The starting design is an 83-residue minibinder with three helices, modelled against a nucleoid-associated protein from Naegleria, or possibly one domain of it. Every structure and binding effect here is a computed prediction, and none is an experimental finding.

Target sequence: MFNPGNLSKYLHLFQTSRMGKIGEKLTALRGHGEAGGLVRVTMTGLGKIEKLELDDKLSGKSLETIEDLVVSACNLAKDDLERQTTEEMMKLRSDPELLALFSQMFKKPGENY

Starting binder: GPEDNFFARIANARTIEQAERIIRELRNAIRNLKDAIRELENSPNPEKYDKEIAVLKLLVWMLEQALKFVERKLRRFEERERQ

Backbone model:
């Protein structure tokens, strides 16, 4: 059975349209990586690989070379996604609704508002 | 009031003890959020929670930035005591 212990105390945070829109923006990000001009990777905003493209010129390469290029392209896509995510987070760090939510997370039990 | 909120505590930390307490609170909050993310990612249909996972990761990122800031303050307090 799924154990929602920690999850339940954060679920109410997602009921606002603002948090939904922030989630939509972040999940829509795409990280791109390319290695050797032969391998391209596209990664979703949550870090799942969405697409892997292999150039026909790879047919003449060893499996070790192909594997190295794929690993490199994946890592570059991850780096690109992290850069884009950080840029979005920097824009959001002064958002007054997000800051209010953040402050509420650290309220002591029994505090009003 | 602004004196009671967590950001004011971070900005106004002046002692090693104050900084260390805040660091412990930040580390605990980060751990709890990461546990919540893991629970969603391991759920039967994690795709249902993509937006929630993304926002929780944003909150973790914000807490990690705050942690780095307080850790820098702590190092400065410790350096001053050695002199």
């Amino acid at each position: 059975m799924f154990n929602p212990g920690n999850l339940s105390k954060y679920l109410h945070l997602f009921q606002t349209s603002r948090m939904g829109k922030i989630g939509e923006k972040l999940t829509a990000l795409r990280g791109h990586g390319e290695a050797g001009g032969l391998v391209r990777v596209t990664m979703t905003g949550l870090g799942k690989i969405e697409k892997l493209e292999l150039d026909d010129k790879l047919s003449g390469k060893s499996l070790e070379t192909i594997e190295d290029l794929v690993v490199s392209a994946c890592n570059l896509a991850k780096d690109d996604l992290e850069r884009q995510t950080t840029e979005e987070m920097m824009k959001l760090r002064s958002d007054p609704e997000l800051l209010a939510l953040f402050s509420q997370m650290f309220k002591k039990p029994g505090e009003n508002y | 009031g602004p004196e009671d909120n967590f950001f004011a505590r971070i900005a106004n930390a002046r002692t090693i003890e104050q900084a260390e307490r805040i660091i412990r609170e930040l580390r605990n909050a980060i751990r709890n959020l990461k546990d919540a993310i893991r629970e969603l990612e391991n759920s039967p249909n994690p795709e249902k929670y993509d937006k929630e996972i993304a926002v929780l990761k944003l909150l973790v990122w914000m807490l990690e930035q705050a942690l780095k800031f307080v850790e820098r303050k702590l190092r400065r307090f410790e350096e001053r005591e050695r002199q």

The binder's third helix supplies most of the interface. Its A54, V55, L56, L58, L59, W61, M62 and L63 lie against a largely hydrophobic target surface that includes F14, L26, M89, F102 and M105. Nearby, binder E47 and K51 form salt bridges with target K48 and E24, while the first two helices add contacts around target L7, Y10, L99 and F106. Each design edits the baseline, meaning the best binder so far, and is compared with it.

If we introduce A54M, the prediction is looser binding. The original alanine, on the third helix, rests against target L26. With methionine there, the model cannot settle on a placement for the binder. A long side chain may be awkward beside these particular neighbours, but there are no reliable new contacts to check. The baseline stays.

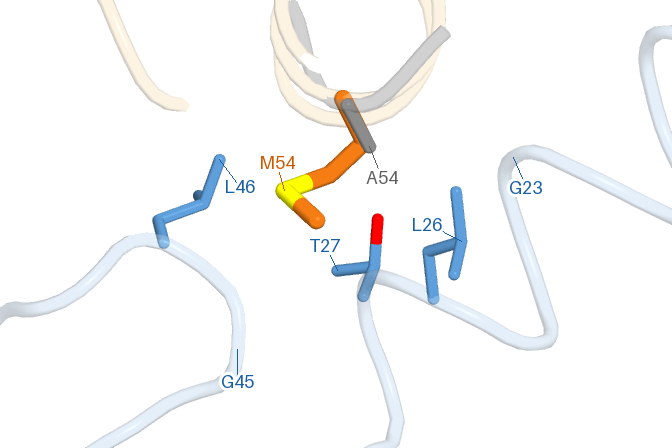
A54M near target G23, L26 and L46, with the old side chain in gray, the new one in orange and the target's residues in blue. Only one of the repeated predictions is pictured each time, with dashes for its possible hydrogen bonds; only those that persist from model to model count as bonds in the text.

Modeling suggests that with E39Q, L59R and L63I, the binder loses a great deal of affinity. Binder E39 only grazed target P4 and L7, whereas L59 lay against target M105 and L63 against F102 and F106. No dependable complex emerges. Putting charged arginine on a greasy surface is a plausible cause, though the edits cannot be separated. None is kept.

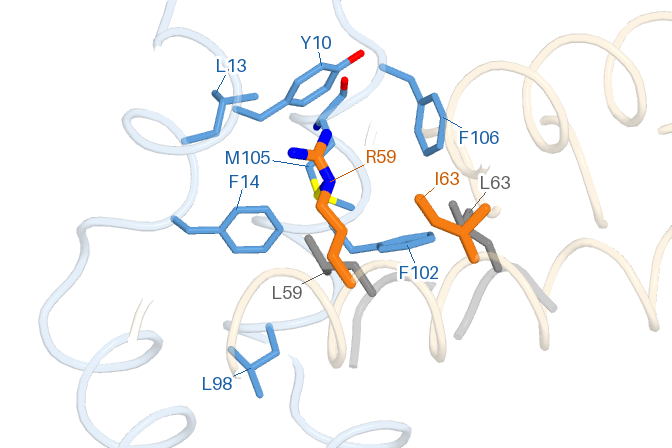
L59R and L63I, with target F102, M105 and F106.

The F6Y, L58I, L59K variant probably binds far less strongly. Binder F6 touched target F106, L58 nestled among target L26, M89, L92 and L98, and L59 met M105. Again the binder's position becomes uncertain. This design and the previous one both charge position 59, which suggests a preference for hydrophobic residues there, although isoleucine's different branching or tyrosine's hydroxyl could also cost something. The starting design remains the baseline.

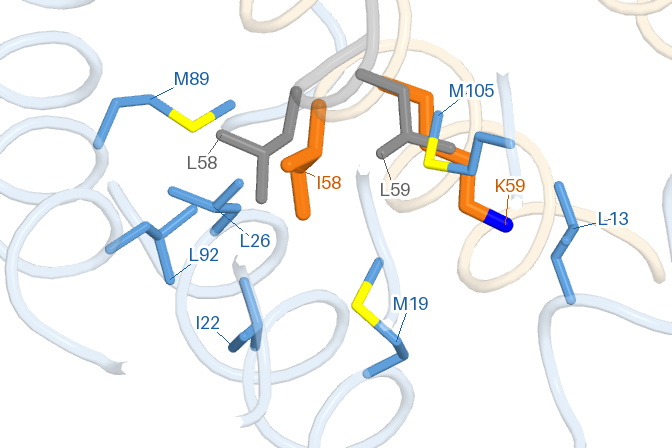
L58I and L59K, with target L26, M89, L92 and M105.

With I22M and E25K, predicted binding improves. Both sit on the second helix, and position 22 has no stable target contact before or after. Binder E25 only brushed target F106, but K25 leans on it, perhaps using lysine's long hydrocarbon stem. Binder L26 also reaches F106, while binder F6 trades that ring for target L99. Binder F7 loses target F102, and L58 loses L98. Neither edit can claim the gain alone, and both enter the baseline.

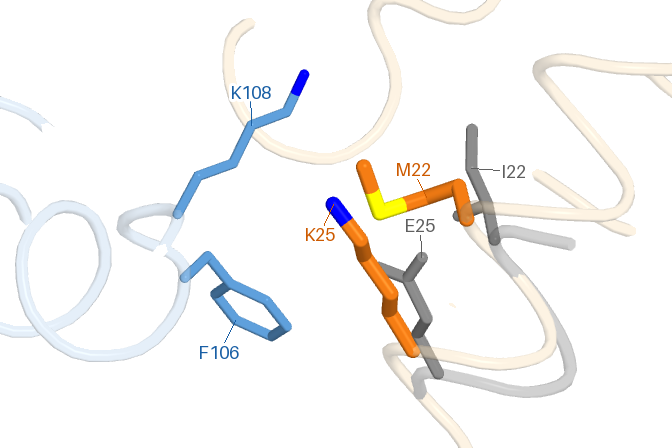
E25K and I22M, with target F106 and K108.

A quick pass on D50E predicts that it hurts binding badly. At this third-helix position, aspartate and glutamate both sit against target L46. The charge is the same and the side chain is just one carbon longer, so the contacts leave this large drop unexplained. The baseline keeps D50.

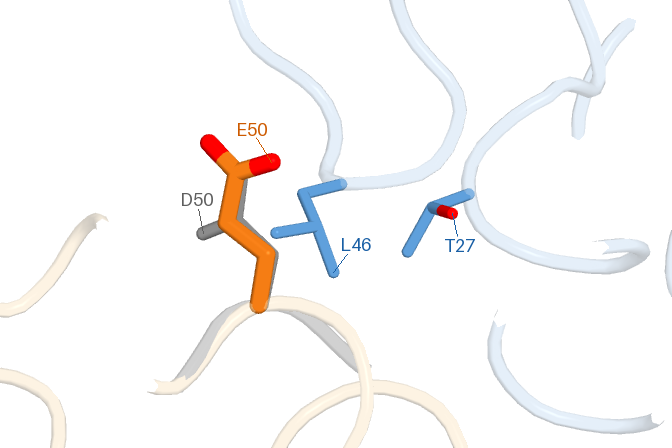
D50E, with target T27 and L46.

If we introduce L33I and I53L, we can expect much looser binding. Binder L33, on the second helix, lay against target Y10 and M105, while I53 had only a glancing contact with target L46. The edited binder has no convincing placement. Leucine and isoleucine are equally large but branch at different points, so shape may matter at one or both sites. Both edits are dropped.

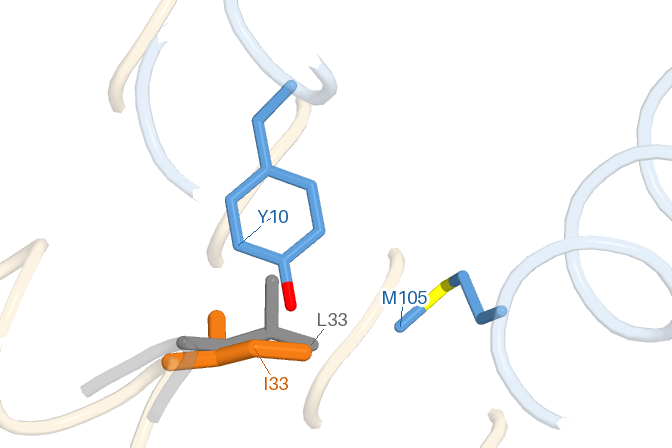
L33I, with target Y10 and M105.

Modeling suggests that with A54Y and L58W, the binder roughly retains its affinity. Y54 keeps alanine's contact with target L26, extends to G45 and L46, and hydrogen-bonds to the G45 backbone. W58 keeps target L26 and M89 and exchanges L92 for T85 and T86. Elsewhere, contacts come and go, with binder L59 gaining target M19 and D50 losing L46, for example. Position 54 can evidently hold a large residue in this pairing, but the gains and losses seem to cancel. The baseline is unchanged.

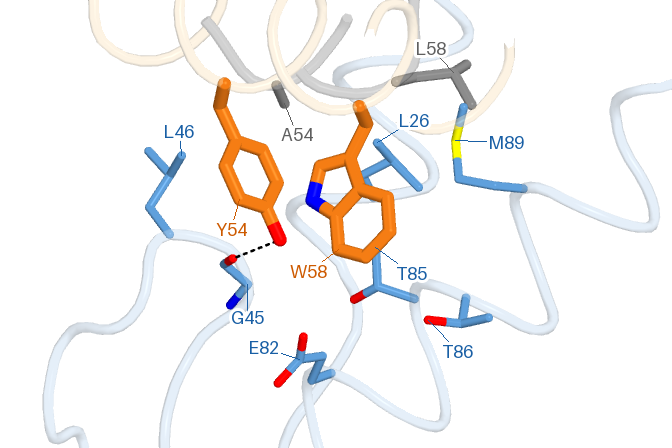
L58W and A54Y, with target L26, G45, L46, T85, T86 and M89.

The L56Q variant probably binds much less strongly. Leucine at this third-helix position rested on target Y10, and glutamine meets target L11 instead. Binder L33 also lets go of Y10, though I53 settles against target L46. A polar amide is likely a poor substitute for leucine among these oily side chains, so L56 stays.

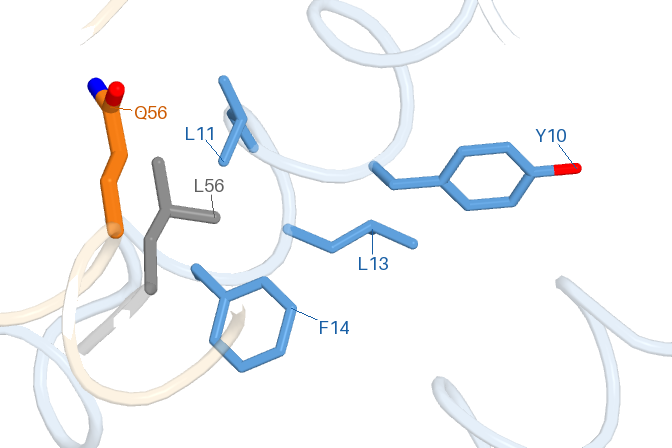
L56Q, with target Y10, L11 and F14.

With A36F, D50E and L63A, modelled binding improves. On the second helix, A36 touched target Y10, and the larger F36 spans both Y10 and L7. E50 stays on target L46, while A63 keeps target F102 but gives up F106. Binder L58 regains target L98, as K25 loses F106 and E39 loses L7.

The added aromatic surface is an appealing explanation, but this design does not isolate it. D50E was strongly unfavorable alone, so either its companions outweigh it or its effect depends on context. All three edits are carried forward.

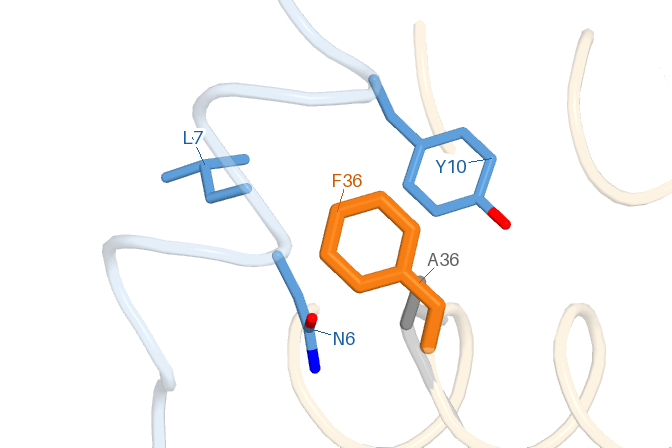
A36F, with target N6, L7 and Y10.

A quick pass on W61H predicts that it helps binding. The third-helix tryptophan lay across target M89, M90 and R93. Histidine instead meets target E82 and T85 and makes a hydrogen bond to T86. Meanwhile, on the first helix, binder E3 picks up target M90, and F6 picks up M89 and M90. The smaller, more polar ring seems to suit the threonines while freeing the methionines for other partners. H61 joins the baseline.

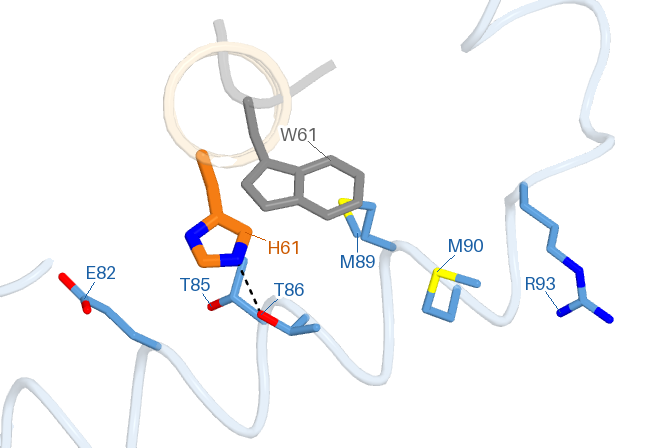
W61H, with target E82, T85, T86, M89 and M90.

If we introduce F7L and E50Q, the model gives tighter binding. Binder F7 had come to rest on target M89, but leucine makes no lasting target contact. Q50 stays against target L46, and binder V55 gains target M19. Removing a charge beside a leucine could help, although the edit on the first helix may contribute too. The pair becomes part of the baseline.

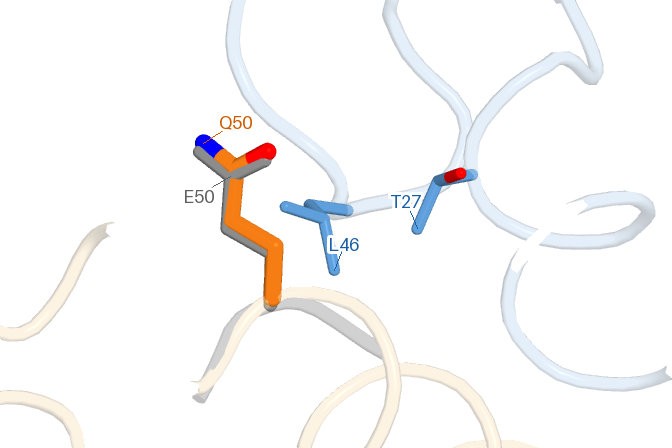
E50Q, with target T27 and L46.

Modeling suggests that with F36E, the binder loses affinity. In the current baseline, F36 sits among target F2, L7 and F14. Glutamate leaves that hydrophobic cluster for target N6 and Y10, and binder L56 also picks up Y10. This single edit supports the idea that the phenylalanine is useful, probably because it covers nonpolar surface that a carboxylate suits poorly. F36 is retained.

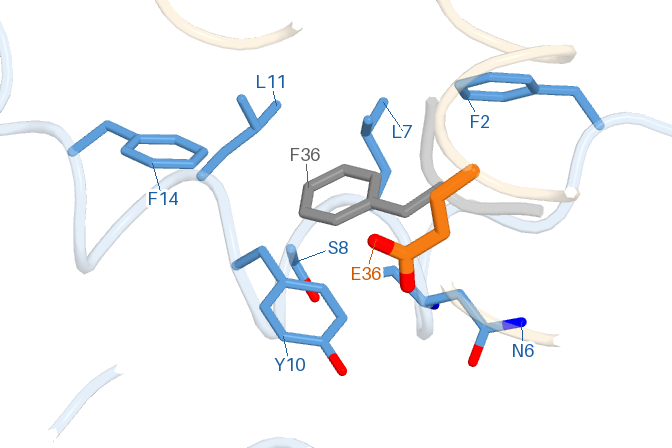
F36E, with target F2, N6, L7, Y10 and F14.

The Y49M, A63Y variant probably binds far less strongly. M49 keeps tyrosine's contact with target L11. At position 63, alanine skimmed target F102 and M105, and the much larger tyrosine only skims L99 and F102. The binder also shifts: its F6 loses target M89 and M90 and its I10 loses F102, while its N32 gains M1 and F106 and its L33 gains F102. The bulky ring may force this rearrangement, but Y49M could share the blame. Neither is kept.

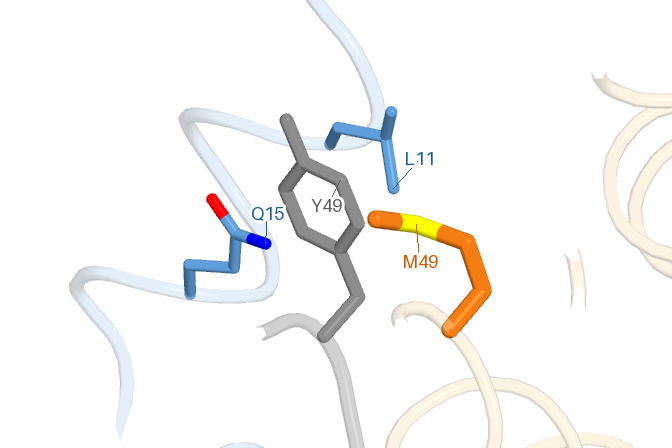
Y49M, with target L11 and Q15.

With K25L, E52Q and A54E, predicted binding weakens sharply. In the baseline, binder K25 lies on target F106 and A54 on target L26. Binder E52 fits against target L11, F14 and Q15, with a hydrogen bond to Q15. The variant yields no trustworthy arrangement. A new charge beside target L26 or an altered bond to Q15 could be responsible, and K25L cannot be cleared either. The baseline stands.

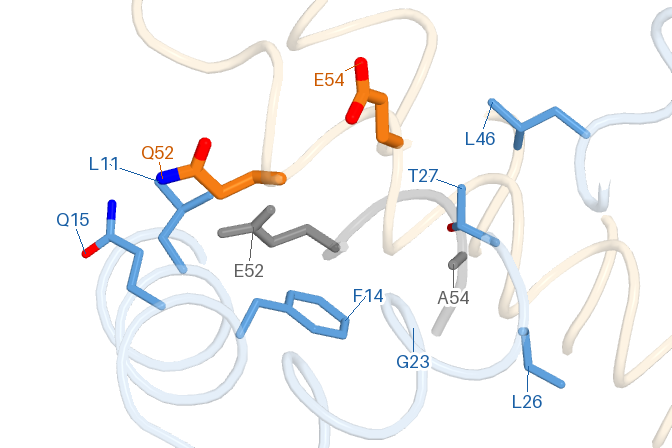
E52Q and A54E, with target L11, F14, Q15 and L26.

A quick pass on A29D and A63I predicts that they hurt binding severely. Binder A29, on the second helix, touched target M105, and A63 lightly brushed M105 and F102. The model can no longer place the binder with confidence. Aspartate brings charge to a nonpolar patch, and both replacements favor helices less than alanine does, so either might be costly. Both alanines stay.

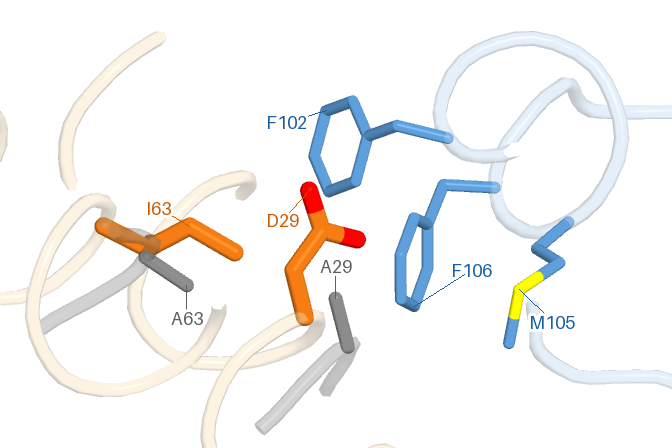
A29D and A63I, with target F102, M105 and F106.

If we introduce Y49V and E52D, the forecast is much looser binding. Binder Y49 covered target L11, and E52 touched L11 and F14 while hydrogen-bonding to Q15. Both replacements are shorter and may fall short of those partners, though without a reliable model of the complex that remains a guess. Neither edit is carried forward.

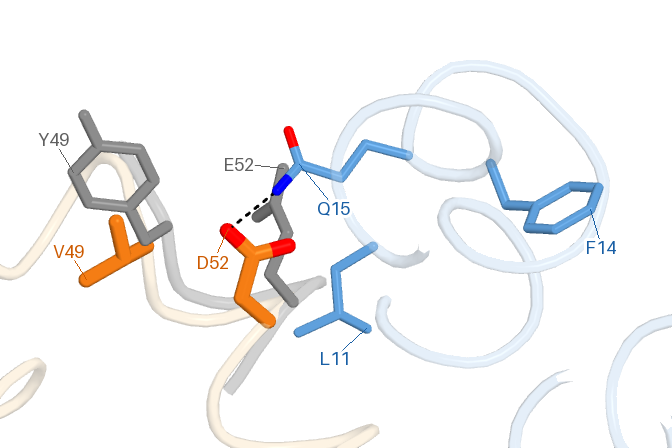
E52D and Y49V, with target L11, F14 and Q15.

The best design overall is therefore the baseline reached with F7L and E50Q. Relative to the start, it carries F7L, I22M, E25K, A36F, D50Q, W61H and L63A. It is predicted to bind far better, and its interface is modelled with confidence.

Final binder: GPEDNFLARIANARTIEQAERMIRKLRNAIRNLKDFIRELENSPNPEKYQKEIAVLKLLVHMAEQALKFVERKLRRFEERERQ

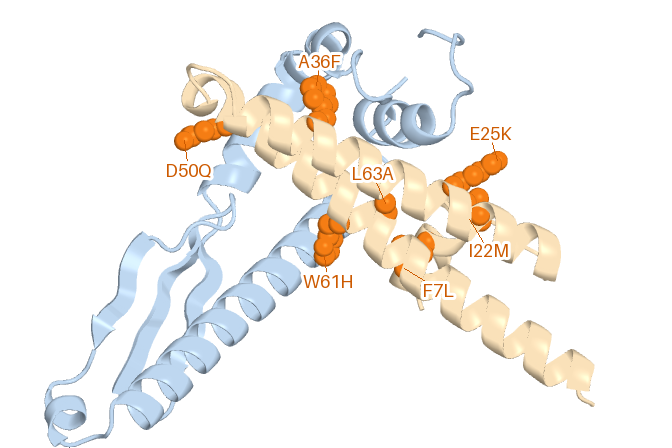
The whole final complex, with the target in pale blue, the binder in pale orange and the side chains that differ from the start as orange spheres.

For this target, the predictions favor a hydrophobic face along the binder's third helix. Binder V55, L56, L58, L59 and M62 together cover target F14, M19, I22, L26, M89, L98, L101 and F102. The other helices extend that face, with binder F6 on target M89 and M90, binder M22, K25 and L26 on F106, and binder A29 and L33 on M105. Phenylalanine at binder position 36 suits the cluster of target F2, L7 and F14.

Polar groups are favored where they find partners, as binder H61 does with target T86, E52 with Q15, and K57 with the L46 backbone. Neutral Q50 beside target L46, Y49 on target L11, and alanine at binder positions 54 and 63 also belong to the best combination, though their individual contributions are less certain.

The clearest things to avoid, each predicted to weaken binding as a lone edit, are glutamine at binder position 56, glutamate at 36 and methionine at 54. Glutamate at 50 also fared badly alone, yet was tolerated in company. Designs with combined edits add a more tentative warning against charge at 29, 54 or 59, shorter side chains at 49 and 52, and isoleucine or tyrosine at 63.